# Mutating a minibinder against a CarD family regulator

The target was a CarD family transcriptional regulator from Bacillota.

Target sequence: MFGIGDKIVYPMHGAGVIEAIEEKEILGKKRKYYVMKMPMGDMKVMVPVDNVDEIGIREVIGSDEVEQVLAVLADDRTKMPQNWNRRYRINMDKIKSGNIYEIASVVRNLMLREREKGLSTGERKMLSNAKQILISEIVLAKDICEVEAEELVEKIVK

Starting binder: MRDIVIEEYKKVMKKRNGEVDSLNDVKEVIAEVVDRAFKKMGVKRTEEMVTEALLIVFMMLIGKKGYALTEKELDELYEYLKKLVKREKAKN

Backbone model:
């Protein structure tokens, strides 16, 4: 059970703050929703209270845990497959896992590949999505602005 | 009825490779599943039965992690579902 002000992660969409709890009646059935405000894009998402476990909603990591995420961004030794289809599938599976360390690994590897070889259209979209998820969680975990989080990620991936 | 609705939901989602990427996709899935279920059952489409079928599909879709609805989209979907009840009843 989450409360107003709690920082949560919606898998595949990123981190946000519960701003309100609202009841909506749909076809005669009342349900409660968390109104989740996303830090990027100024968007509010409706999260059914009864489905949080099924959706995989979790708390945003602690500020001290961010250092471990940054360590992955700085020094992940994972080598990506050369085959595009296998590379794409492995990276997508990591993003779907909801594990922020796996997502950081994807961001690092795709950012480095972009700098050296370029990315396919599909890989650019994947990087954009994975980076957005990662940055949204860093923003809320460290209580810094989007620009600062973007700069931090860009600087540390080398 | 529930078993048939769930069966048709699975067929529709398999045809789409589990992909639902917009509010229009949500609307299309719900409408298609309900229509397929009633065609398979061969019964009169009462308001009560259509409403229950719509709720079953809605709950399966909204609990899925691939698409998150905004408040505005949820409100729009509700207005669409009310119209869909009327359309399904008219097929009798």
């Amino acid at each position: 059970m989450f409360g107003i002000g709690d920082k949560i992660v919606y898998p595949m969409h990123g981190a946000g703050v519960i701003e309100a709890i609202e009841e909506k009646e749909i076809l005669g059935k009342k349900r409660k929703y968390y109104v989740m405000k996303m830090p990027m894009g100024d968007m509010k998402v409706m999260v059914p209270v009864d489905n949080v476990d099924e959706i995989g909603i979790r708390e945003v990591i602690g500020s001290d845990e961010v250092e471990q995420v940054l360590a992955v961004l700085a020094d992940d030794r994972t080598k990506m497959p050369q085959n595009w289809n296998r590379r794409y599938r492995i990276n997508m599976d990591k993003i779907k896992s909801g594990n922020i360390y796996e997502i950081a690994s994807v961001v690092r590897n795709l950012m480095l590949r972009e700098r050296e070889k370029g990315l396919s259209t599909g890989e650019r979209k994947m990087l954009s999505n994975a980076k957005q998820i990662l940055i949204s969680e860093i923003v809320l975990a460290k209580d810094i602005c989007e620009v600062e989080a973007e700069e931090l990620v860009e600087k540390i991936v080398k | 009825m529930r078993d048939i609705v769930i069966e048709e939901y699975k067929k529709v989602m398999k045809k789409r490779n589990g992909e639902v990427d917009s509010l229009n996709d949500v609307k299309e899935v719900i409408a298609e599943v309900v229509d397929r279920a009633f065609k398979k059952m061969g019964v009169k489409r009462t308001e009560e039965m259509v409403t229950e079928a719509l709720l079953i599909v809605f709950m399966m879709l909204i609990g899925k992690k691939g698409y998150a609805l905004t408040e505005k989209e949820l409100d729009e979907l509700y207005e669409y579902l009310k119209k869909l009840v009327k359309r399904e009843k008219a097929k009798n």

All structures and binding effects here came from computation, not from measurement.

## G63W and Y67H

The starting binder was the first template, meaning the best design so far. Its G63, in helix 3, grazed target N51, E54 and I55, while loop residue Y67 brushed target Y10 and H13. Our model suggested that G63W with Y67H severely hindered recognition of the target. No reliable pose emerged. Tryptophan may not have fitted where glycine sat, though either mutation could have been responsible.

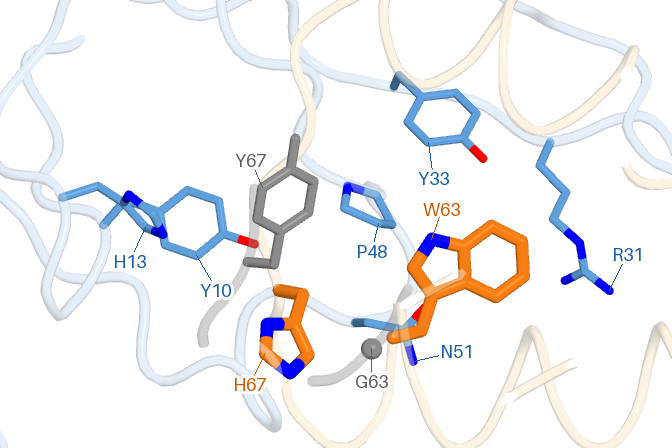
G63W and Y67H near target Y10, H13, P48 and N51, with old side chains gray, new ones orange and target residues blue. These views use one predicted model apiece and draw its polar contacts as dashes; some don't hold up in repeat predictions, and the text doesn't count them.

## E71F and D75Q

In binder helix 4, E71 and D75 both formed salt bridges with target K24, and E71 also lay against target M46 and near E22. The E71F/D75Q variant was predicted to bind far less avidly than the template. Its placement was uncertain, plausibly because both charged partners of K24 had gone at once.

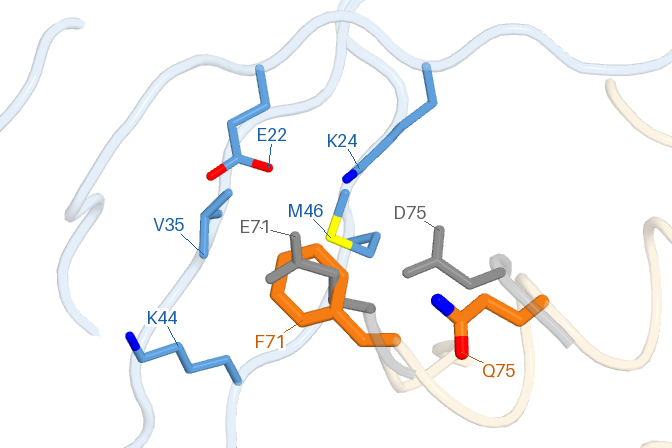
E71F and D75Q beside target E22, K24 and M46.

## L81Y

Farther along helix 4, binder L81 rested against target L27. What L81Y did, basically, was reduce predicted binding. With no dependable complex to inspect, my guess was that a larger ring with a polar tip fitted poorly into a contact between two leucines.

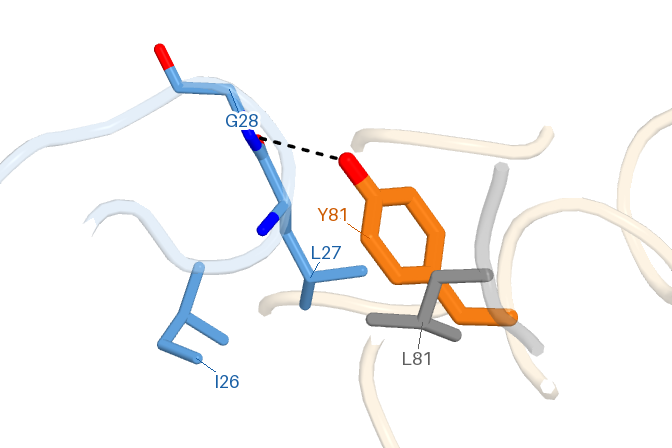
L81Y with target I26, L27 and G28.

## F58G and L69R

Binder F58, in helix 3, covered target I26, and loop residue L69 shared a backbone hydrogen bond with target M46. For F58G with L69R, the computed verdict was strongly unfavorable, and the binder found no convincing position. Glycine would remove a hydrophobic contact and could loosen the helix, but the arginine's share of the damage was unknown.

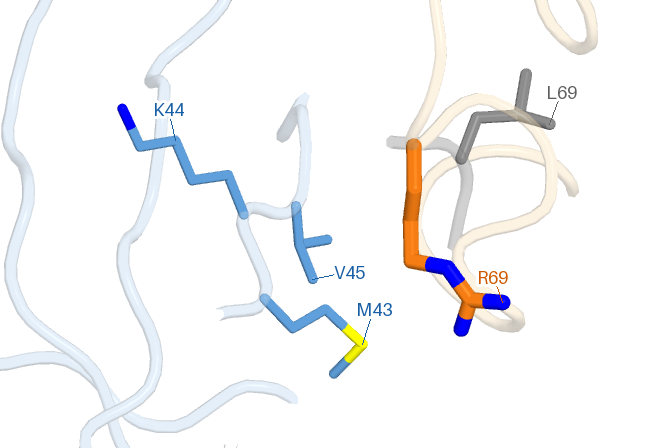
L69R alongside target M43, K44 and V45.

## M59D

M59, in binder helix 3, leaned on target R31. Carrying M59D, the design was predicted to be a much weaker binder than the template. Aspartate can pair with arginine, but no trustworthy pose showed that here. This template may have depended on methionine's packing or its greater preference for helices.

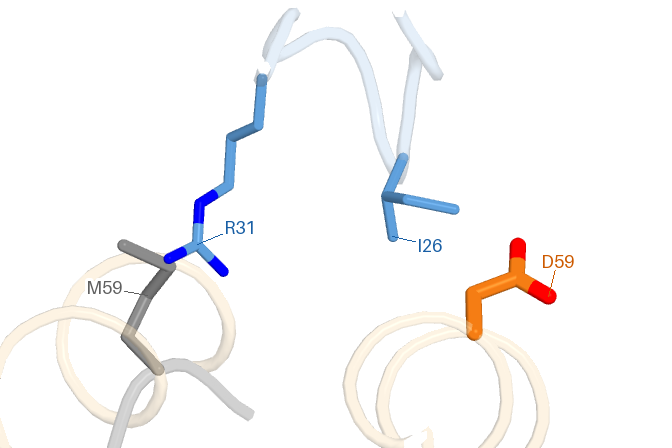
M59D laid onto the earlier design's pose, near target I26 and R31.

## L81F

This variant put phenylalanine in place of binder L81, the neighbor of target L27. Our model suggested that L81F hindered recognition. F81 reached both target I26 and L27, but binder F58 lost target I26, and binder K65 lost target I55. The ring apparently made room for itself at the expense of other contacts.

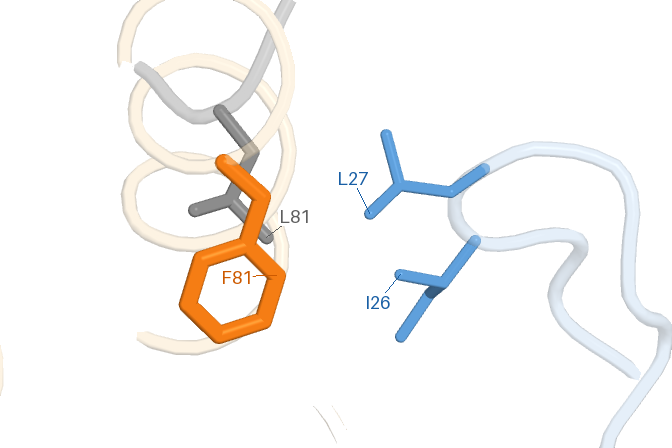
L81F next to target I26 and L27.

## I62V

Binder I62, in helix 3, only skimmed target P48. The I62V variant was expected to bind about as well as the template. Valine settled against P48, and binder L74 gained contact with target K24. Either branched hydrophobic residue seemed adequate, and the template stayed unchanged.

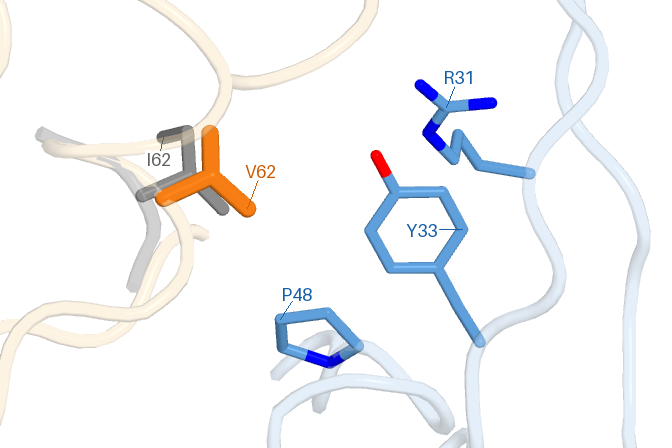
I62V among target R31, Y33 and P48.

## Y67V

Here valine replaced Y67, the binder loop residue in marginal contact with target Y10 and H13. Basically, Y67V boosted predicted binding, and this variant became the template. The V67 backbone formed a hydrogen bond to target Y10. The smaller, beta-branched side chain may have helped by positioning the loop's main chain.

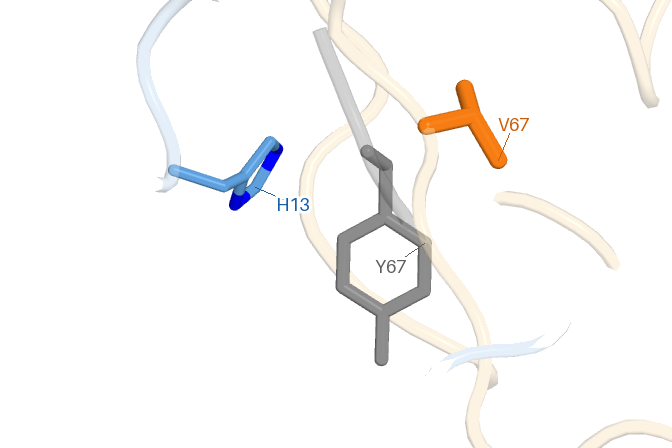
Y67V beside target H13.

## F58Y and M60L

In binder helix 3, F58 touched target I26, while M60 had no consistent target partner. The predicted verdict on F58Y with M60L was very unfavorable. There was no credible pose to explain why. Leucine might have disturbed the binder's own packing, but its effect could not be separated from the tyrosine's.

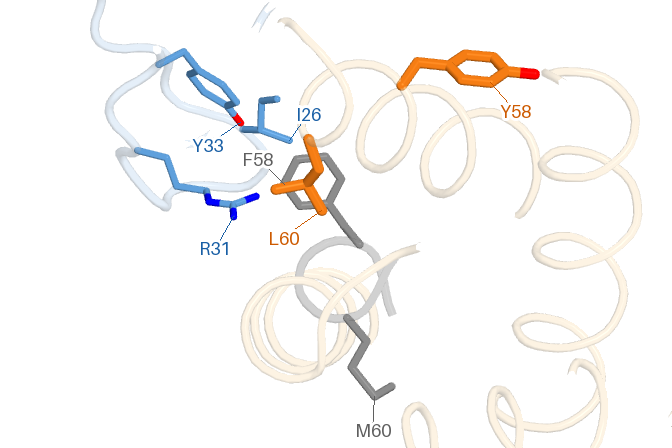
F58Y and M60L laid onto the earlier design's pose, with target I26, R31 and Y33.

## E71K

Binder E71 contacted target M46 and paired with target K24, but also sat near the like charge of target E22. With E71K, the design was predicted to be a stronger binder, and it became the template. K71 formed a salt bridge with E22, still touched K24 and M46, and gained a backbone hydrogen bond with target K44. Binder M59 lost target K29, and binder K65 lost target P11. Relief of charge repulsion probably outweighed those losses.

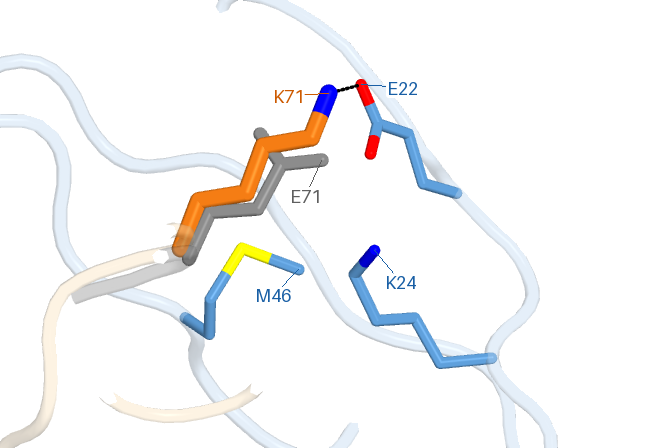
E71K with target E22, K24 and M46.

## G63Y

Binder G63 lay just within reach of target P48, N51, E54 and I55. Our model suggested that G63Y greatly hindered recognition, leaving no well-defined complex. As with the earlier tryptophan variant, a likely cause was a bulky ring where helix 3 came close to the target.

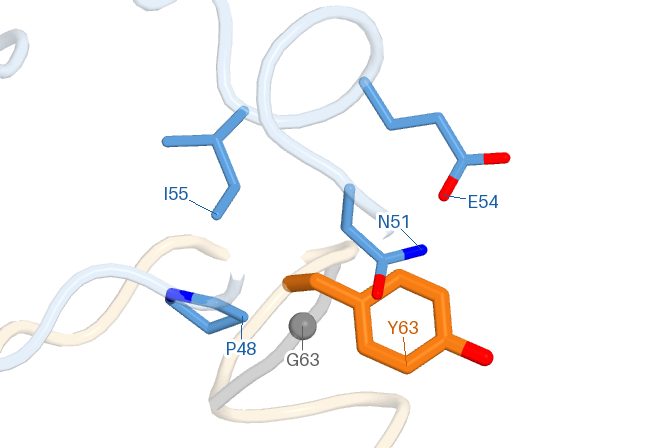
G63Y amid target P48, N51, E54 and I55.

## F58Y and Y78D

Binder F58 lay on target I26, and Y78, in helix 4, spread across target E25, I26 and L27. The F58Y/Y78D variant was predicted to bind more avidly than the template, and both mutations were carried forward.

Both new residues still touched I26. Y58 added a hydrogen bond to target Y33, and D78 added one to the target's L27 backbone. These may have more than repaid the loss of binder K71's bond to target K44 and binder L74's contact with I26. Neither mutation was tested alone, though the result showed that Y58 could be accommodated in this setting.

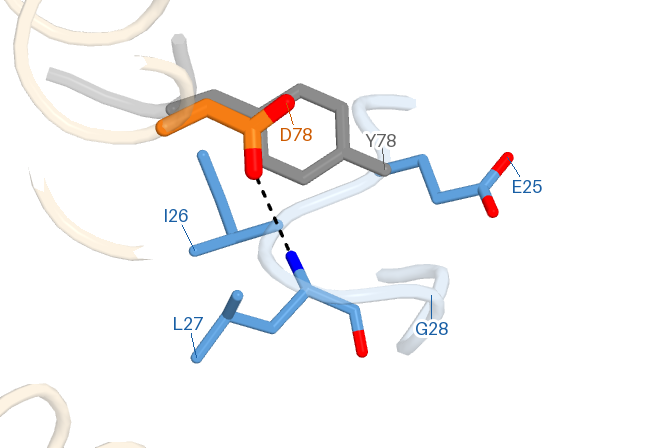
Y78D near target E25, I26, L27 and G28.

## A68E

In the binder loop, A68 nestled among target Y10, H13 and V45. What A68E did was sharply reduce predicted binding. E68 kept all three contacts and even added a hydrogen bond to H13, so the contacts alone did not explain the drop. Stripping water from a carboxylate in this partly hydrophobic spot may have been too costly.

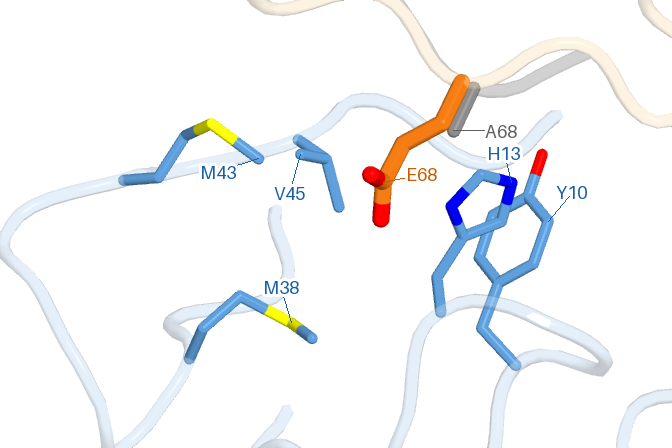
A68E with target Y10, H13 and V45.

## T51R

Binder T51, in helix 3, met target L27. For T51R, the computed binding verdict was neutral, so the template kept threonine. R51 held the same contact, and its charge apparently found no useful partner.

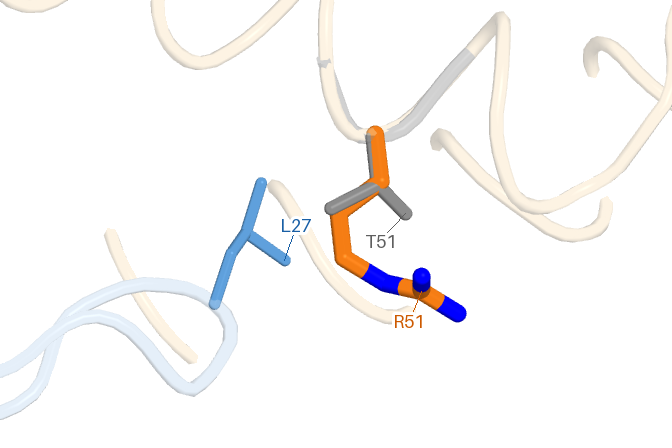
T51R next to target L27.

## L81P

This mutation put proline into helix 4, where binder L81 contacted target L27. Carrying L81P, the design was expected to be a far weaker binder than the template. P81 still touched L27, and the binder's G66 backbone gained a hydrogen bond to target H13. However, binder L55 and Y58 both lost target I26, and Y58 lost its bond to target Y33. Proline probably distorted helix 4, with consequences for helix 3.

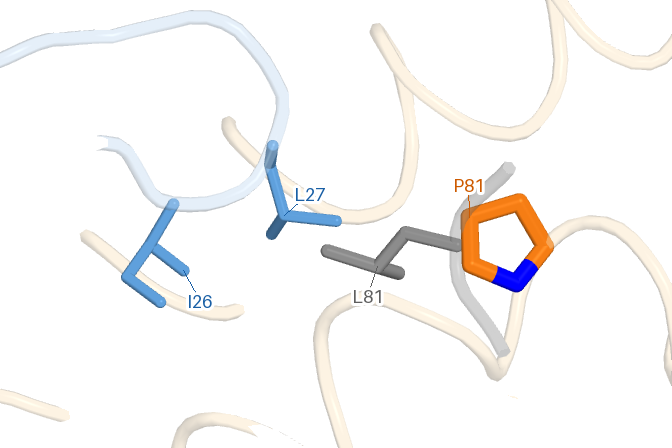
L81P beside target I26 and L27.

## A90K

A90, near the end of binder helix 4, made no lasting contact with the target. Our model suggested that A90K had essentially no effect on recognition, and it was not kept. Lysine found no partner either, presumably being too far from the interface.

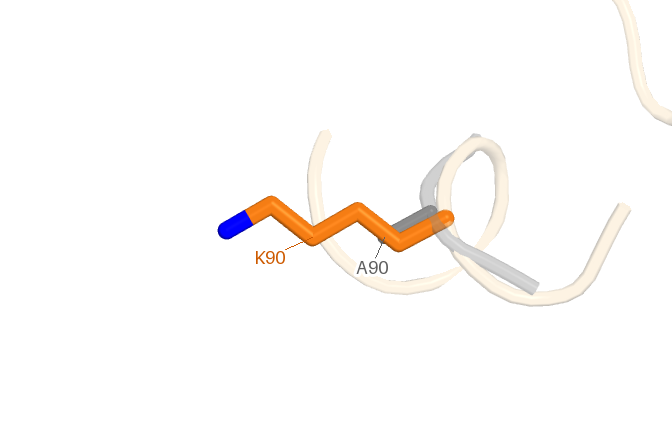
A90K, with no target residue close enough to be drawn.

## K71H

Binder K71 paired with target E22 and rested on target M46. The K71H variant was predicted to bind about as well as the template, which kept its lysine. H71 touched target K24 and M46 without a salt bridge. That hinted that the earlier gain owed more to removing an acid near E22 than to forming an ion pair.

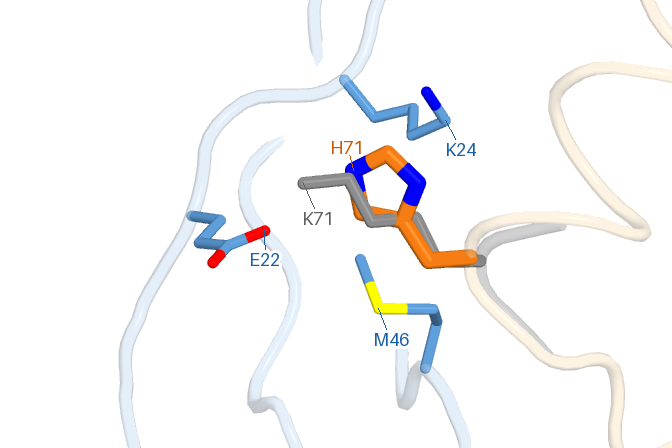
K71H near target E22, K24 and M46.

## M59D and K71E

Binder M59 lay against target R31, while binder K71 contacted target E22 and M46. Together, M59D and the reversion K71E basically left predicted binding as it was, and neither was adopted.

D59 formed a salt bridge with R31, which binder Y58 now touched too. E71 regained its bridge to target K24, along with its uncomfortable proximity to E22. Gains around R31 may have offset the reversion. Since M59D alone had fared very badly in the starting binder, its effect seemed to depend on the surrounding sequence.

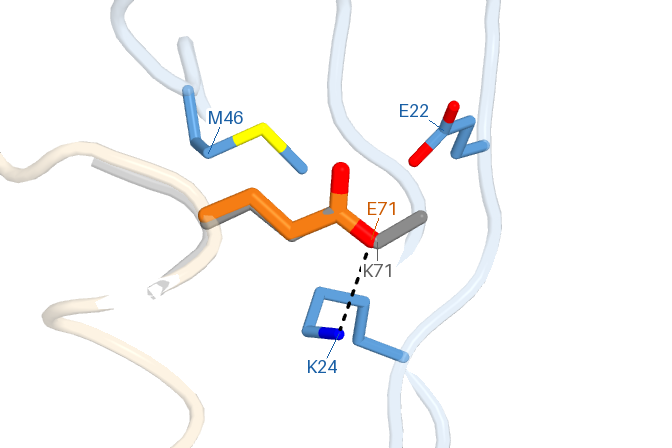
K71E with target E22, K24 and M46.

## The best design and what the predictions favored

The best design carried F58Y, Y67V, E71K and Y78D. It was predicted to bind far better than the starting binder, with a confidently modelled interface.

Final binder: MRDIVIEEYKKVMKKRNGEVDSLNDVKEVIAEVVDRAFKKMGVKRTEEMVTEALLIVYMMLIGKKGVALTKKELDELDEYLKKLVKREKAKN

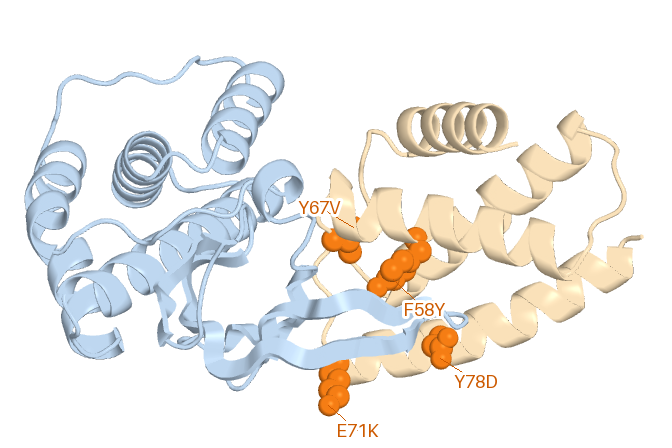
The whole final complex, with the target pale blue, the binder pale orange and side chains that differ from the start as orange spheres.

The predictions favored a mostly hydrophobic grip on target I26 and L27, supplied by binder L54, L55, an aromatic residue at 58 and leucine at 81. As a pair, binder Y58 and D78 added hydrogen bonds while staying against I26. Binder M59, I62 and L74 extended the packing to target R31, P48 and M46, respectively.

Around the binder loop, they favored compact residues and backbone hydrogen bonds: G63 to target N51, G66 and V67 to target Y10, and L69 to target M46, with a small, uncharged A68 among them. For charge, the preferred arrangement was lysine or histidine at binder position 71, near target E22, with binder D75 paired to target K24.

The changes to avoid were large rings at binder position 63, glutamate at 68, aromatics or proline at 81, and replacing both acids at 71 and 75 with neutral residues. Aspartate at 59 was risky, tolerated only alongside other mutations.